Side-chain replacements in a minibinder against a carrier domain-containing protein

The target is a carrier domain-containing protein from Pseudomonadota.

Target sequence: MTKDRALEIVLAALASANEELDASEQVTVAPDTQLFGADAQINSLTLVSLIVDVEQAVDDETGQSISLTDEATMNRDPSPFRNADTLSDYIVELSNARG

Starting binder: SSLAEEIMDHIRSAKREGKLTEPAAELFVIYLELGERVDDDAVREALEEVAAGEVTAETLRRMRRLLRRR

Predicted complex (target, then binder):
Amino acid sequence: MTKDRALEIVLAALASANEELDASEQVTVAPDTQLFGADAQINSLTLVSLIVDVEQAVDDETGQSISLTDEATMNRDPSPFRNADTLSDYIVELSNARG
Amino acid sequence: SSLAEEIMDHIRSAKREGKLTEPAAELFVIYLELGERVDDDAVREALEEVAAGEVTAETLRRMRRLLRRR
Repeated sequence: MTKDRALEIVLAALASANEELDASEQVTVAPDTQLFGADAQINSLTLVSLIVDVEQAVDDETGQSISLTDEATMNRDPSPFRNADTLSDYIVELSNARG
Repeated sequence: SSLAEEIMDHIRSAKREGKLTEPAAELFVIYLELGERVDDDAVREALEEVAAGEVTAETLRRMRRLLRRR
């Protein structure tokens, strides 16, 4: 999977999440949108739903099951969940590792 | 690793069924913030309560207080 495609998947999932939110709760859909941590722009329910949706989209496109929440992910610094850009980098890493 | 897998399996299943709740999502995000460095029986027990569908607002308040101490 390419970086451009992984980022497109994450941004599409974020855009879909916005469609389910009230206008006052919607976030900018951009590579630097903060997803997790002190500067997070989305709430916990949205983040968890996004993780599930992204995992499903990667599986649908590549046939590869990846887990964004496995133990190796939890120990990474900086966190892959920091923003959409870092998450897409991690998706590429996981996708290439599995072949 | 098995605890994280159990929680995500419940979250995936709950989302598919339209039953994902804000308390369950918040507890998982607290787990993400604490990381695997916290081997606290209280944290593990709270996460097992999510798996059993027993999480309360009091449970979440207790866990957020632990997070602030980190």

All structures here are predicted, and every outcome is computed from their interfaces, not measured.

The first candidate is A25→I/E26→L/E36→M. On binder helix 2, A25 rests against target S44, L45 and V48 and E26 grazes S44, while loop residue E36 brushes target N75. The candidate ranks far lower than the start and is dropped. No reliable complex emerges. Isoleucine may be too bulky for position 25, though its effect cannot be separated from the others.

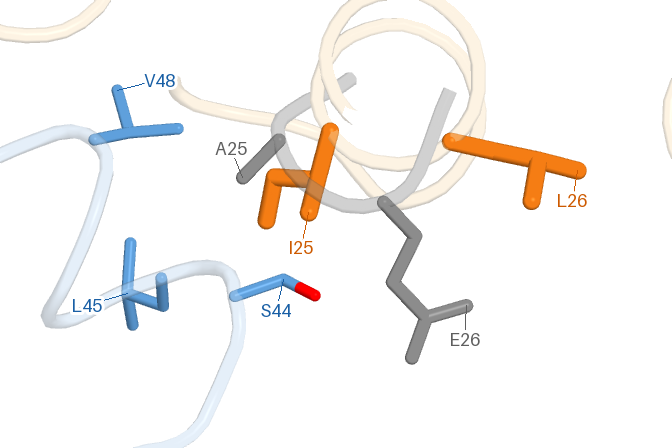
A25→I and E26→L, with old side chains in gray, new ones in orange, and target S44, L45 and V48 in blue. In every panel, a dashed line is a polar contact in that particular model; the text counts only contacts that most of the models share.

Next is I11→S/F28→Y/E36→M. Binder I11, on helix 1, and F28, on helix 2, both contact target V48; F28 also meets T69, and E36 lies near N75. The set is predicted to weaken binding, so the start stays. The binder again has no dependable placement, plausibly because both replacements around V48 bring hydroxyls to a nonpolar surface.

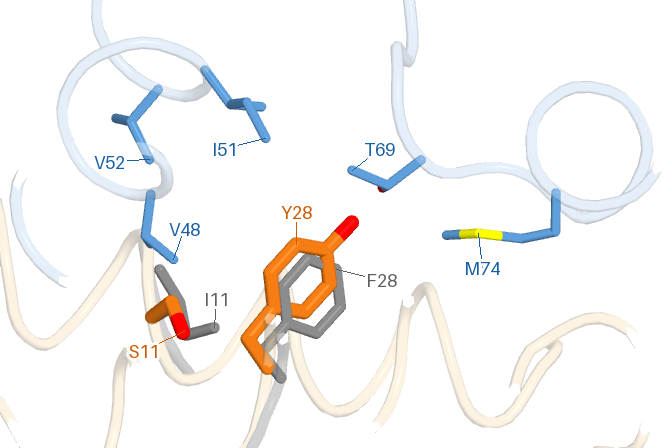
F28→Y and I11→S beside target V48, I51, V52, T69 and M74.

In A4→L/M8→F/R37→D, two replacements fall on helix 1, where M8 lies against target T69 and A4 just reaches it. Binder R37, in a loop, has no lasting target contact. This candidate ranks higher and becomes the best design so far. L4 now meets target T69 and M74, and F8 spreads across V48, I51, V52 and T69, although binder Y31 eases off M74. The larger hydrophobic side chains probably cover this patch more fully, but no single replacement can take the credit.

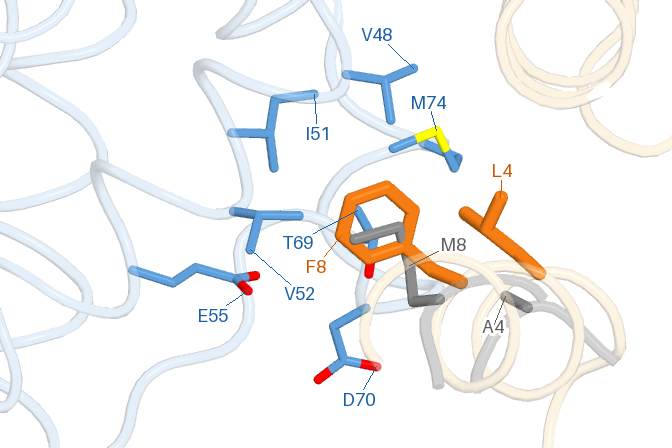
M8→F and A4→L with target residues including V48, I51, V52, T69 and M74.

E26→T alone changes a helix 2 residue that only skims target S44. It is predicted to strengthen binding greatly and is carried forward. Threonine makes little more contact itself, but binder K15 gains a hydrogen bond to target S49, L20 reaches V48 and F28 reaches I51. Binder E36 also loses an unfavorable approach to target E71, while V29 leaves target F36. A shorter, neutral side chain may let the binder settle better against this acidic protein.

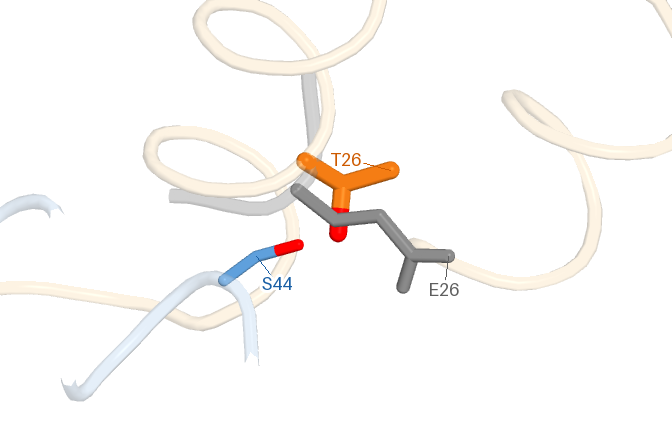
E26→T next to target S44.

F8→Y/T26→N/E36→Q alters the ring covering target V48, I51, V52 and T69, along with light contacts to S44 and N75. The result ranks far lower and is discarded. Y8 hydrogen-bonds to target E55, N26 bonds to S44, and Q36 lies against N75, but the ring leaves V48 and binder R12 loses its hydrogen bonds to target S67 and T69. The new polar contacts apparently do not repay what they displace.

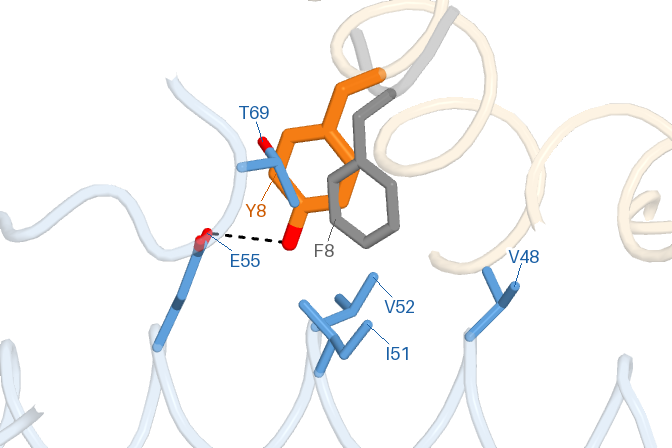
F8→Y among target V48, I51, V52, E55 and T69.

With T21→V/V29→Q/Y31→F/E36→K, the main contact involved is binder V29 against target S44; T21, Y31 and E36 lightly touch target L45, M74 and N75, respectively. The set is predicted to destabilize the complex severely and is not kept. Q29 adds a hydrogen bond to S44, V21 remains peripheral, and F31 and K36 have no stable partner. These modest changes do not explain so large a drop.

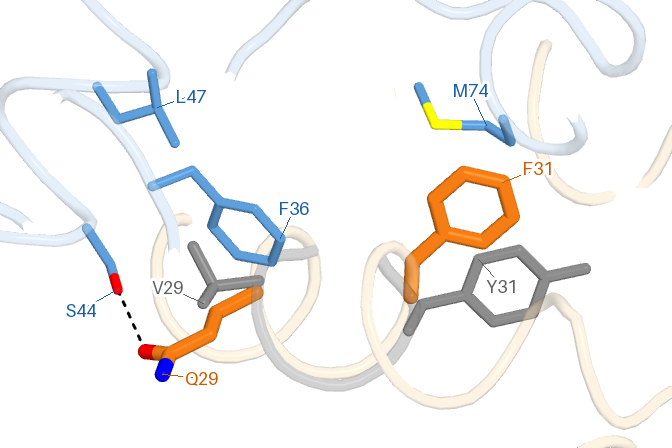
V29→Q and Y31→F with target F36, S44, L47 and M74.

The next candidate is S2→G/A25→G/E48→A/M63→N. Binder S2 contacts target E71, and A25 sits against S44, L45 and V48; E48 and M63, on binder helices 3 and 4, do not engage the target. It ranks higher, and all four replacements stay. The glycines make only faint contact, but binder L3 and L4 gain backbone hydrogen bonds to target E71, and L20 reaches S49. Glycine may free the N-terminus to adjust and let helix 2 sit more comfortably.

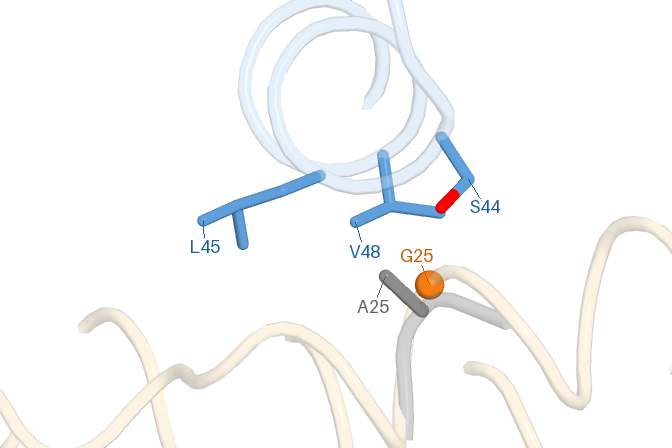
A25→G facing target S44, L45 and V48.

T26→E restores the original glutamate at a position whose backbone now hydrogen-bonds to target S44. The ranking is essentially unchanged, and T26 stays. Glutamate keeps that bond and adds a side-chain bond to S44, while binder L3 loses its bond to target E71. Threonine's earlier advantage therefore seems to depend on context, perhaps on whether its neighbor is alanine or glycine.

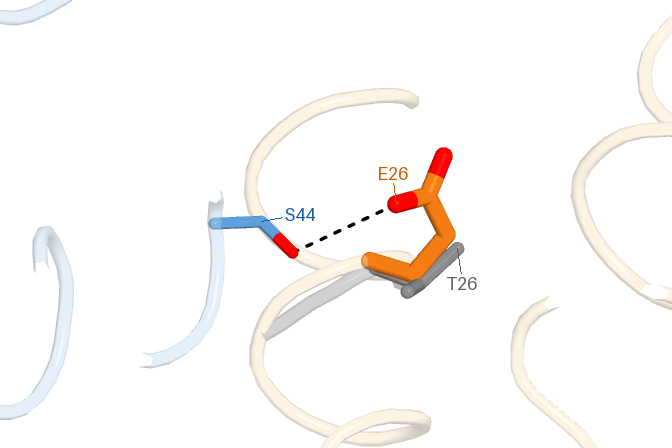
T26→E alongside target S44.

V38→A/R70→Q changes two binder loop residues, neither in sustained contact with the target. The pair is predicted to stabilize the complex and joins the best design so far. Neither new side chain engages the target, and binder L4 loses its backbone bond to target E71, so the contacts leave the gain unexplained.

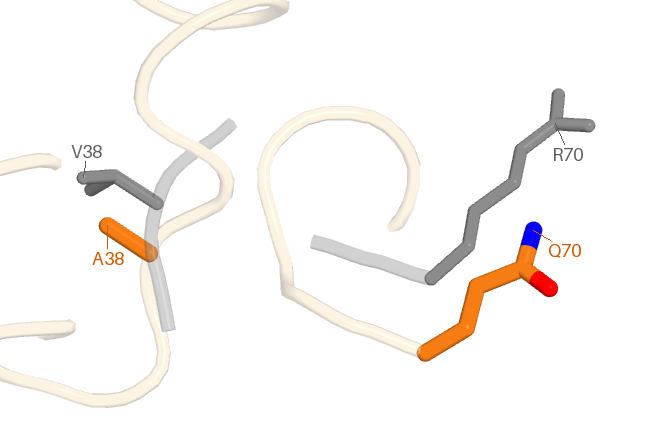
V38→A and R70→Q, with no target residue near enough to draw.

In E5→A/F8→E/L20→M, binder E5 starts out hydrogen-bonded to target S67 and T69, F8 covers V48, I51, V52 and T69, and loop residue L20 meets L45, V48 and S49. This candidate ranks far lower and is set aside. A5 cannot make the side-chain bonds, M20 loses V48, and E8 bonds to T69 but abandons the hydrophobic patch and lies near target E55. Lost nonpolar contact and charge repulsion probably both contribute.

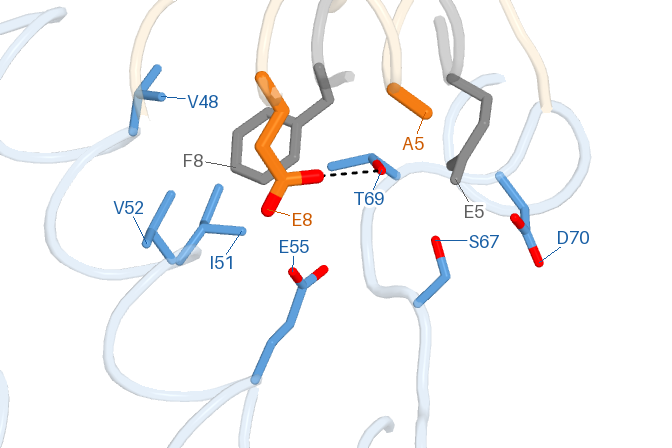
F8→E and E5→A with target residues including V48, V52, E55, S67 and T69.

L4→G/Y31→R/L32→F follows. Binder L4 touches target T69 and M74, Y31 also rests on M74, and L32 meets F36 and F81. Binding is predicted to weaken sharply, and none is adopted. G4 retains only glancing contacts, R31 trades M74 for a salt bridge with target E71, and F32 keeps its aromatic partners while adding M74. The gains seem too small to offset the lost leucine and tyrosine packing.

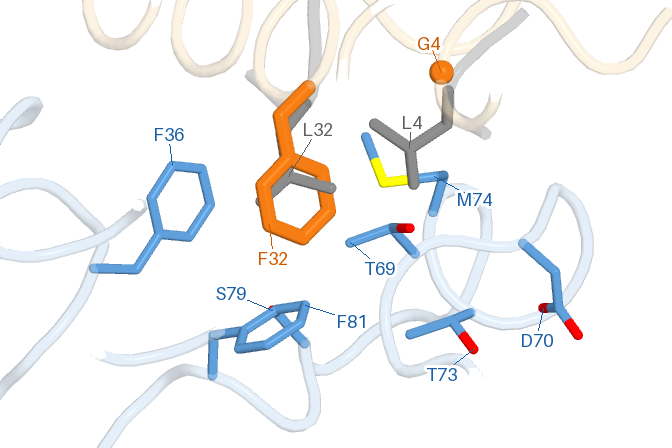
L32→F and L4→G near target residues including F36, T69, M74 and F81.

F8→D/K15→R/F28→M replaces both binder rings over target V48, I51 and T69, together with K15, which hydrogen-bonds to target S49, lies along V52 and pairs with D53. It ranks far below the best design so far, which stands. The complex cannot be modelled with confidence. As with glutamate, an acid at position 8 probably suits the hydrophobic patch poorly; arginine at 15 cannot be judged separately.

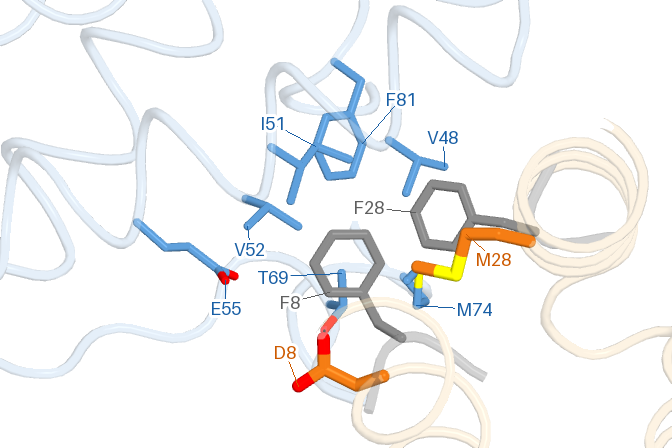
F28→M and F8→D with target residues including V48, I51, V52, T69 and F81.

E22→R is a single replacement near the start of helix 2, where glutamate only brushes target S44 and L45. It is predicted to destabilize the complex greatly and is rejected. No trustworthy arrangement is found, so contacts offer no explanation. One possibility is that an acid is favored at this helix's N-terminal end, helping to position the neighboring loop.

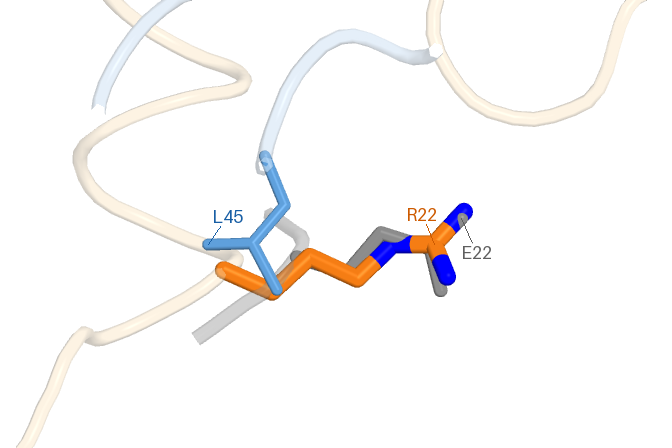
E22→R near target L45.

S1→P/L4→P/E22→R combines that replacement with prolines at binder S1, now free of the target, and L4, which contacts target T69 and M74. The combination ranks far lower and is not retained. P1 stays clear, P4 meets E71 and M74 but not T69, and R22 lies against L45, while binder T26 loses its bonds to target S44. Proline may disturb the start of helix 1, but E22→R alone already produces a large drop.

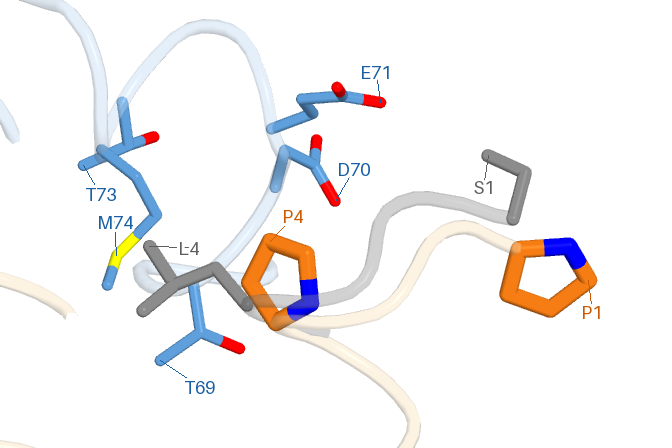
L4→P and S1→P beside target T69, D70, E71, T73 and M74.

K15→L changes only the helix 1 lysine that engages target S49, V52 and D53. It is predicted to weaken binding, so lysine stays. Leucine preserves the V52 contact but can form neither the hydrogen bond nor the salt bridge, and binder R12 loses its bonds to target S67 and T69. The charged tip thus appears to contribute something a hydrocarbon alone cannot.

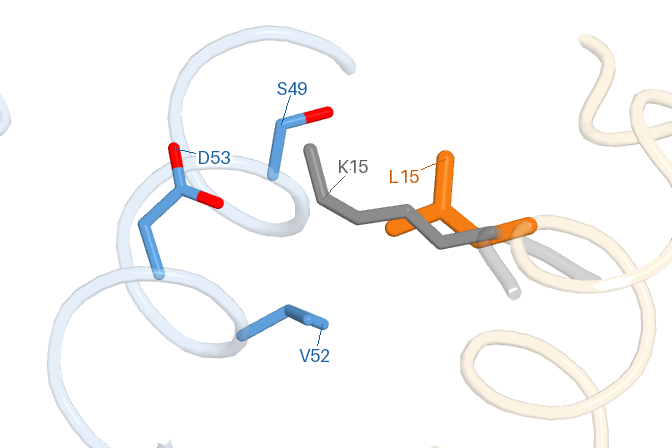
K15→L opposite target S49, V52 and D53.

Y31→E/L32→F acts on helix 2, where Y31 meets target M74 and L32 meets F36 and F81. The pair ranks far lower and is left out. The binder shifts on the target, leaving E31 faintly touching L45 and F32 without a regular partner. Since F32 kept its contacts in an earlier candidate, the acid at 31 is the likelier cause of the shift, though neither is tested alone.

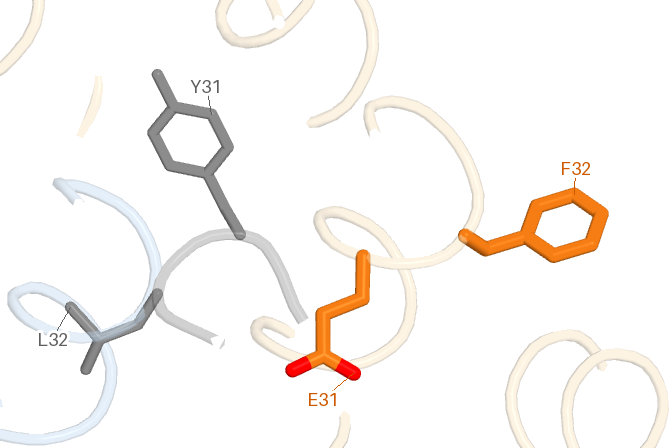
L32→F and Y31→E, with the old binder overlaid on the new pose and no target residue near enough to draw.

The best design overall carries S2→G/A4→L/M8→F/A25→G/E26→T/R37→D/V38→A/E48→A/M63→N/R70→Q. It ranks far higher than the start, and its interface is predicted with confidence.

Final binder: SGLLEEIFDHIRSAKREGKLTEPAGTLFVIYLELGEDADDDAVREALAEVAAGEVTAETLRRNRRLLRRQ

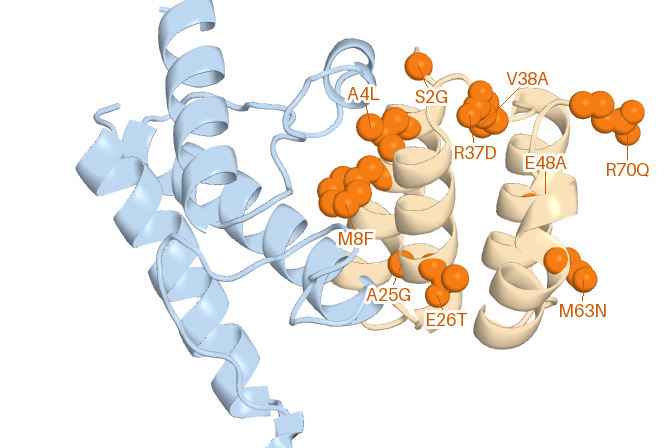
The final complex, with the target pale blue, the binder pale orange and side chains that differ from the start as orange spheres.

The predictions favor a hydrophobic center, with phenylalanines at binder positions 8 and 28 over target V48, I51 and T69, supported by binder I11 and L20. Binder L4 and Y31 cover target M74, while V29, L32 and E33 meet target F36, with L32 also reaching F81. Around this center they favor polar partners: binder K15 for target S49 and D53, R12 for target E55, and both E5 and R12 for target S67 and T69. Near target S44, a small residue at 25 is preferred, and beside glycine either threonine or glutamate serves at 26.

On single replacements, the predictions argue against leucine at 15 and arginine at 22. Less directly, combined replacements count against acids or tyrosine at 8, charge at 31, bulk at 25, and glycine or proline at 4. Added hydrogen bonds or salt bridges do not rescue the candidates that give up hydrophobic coverage.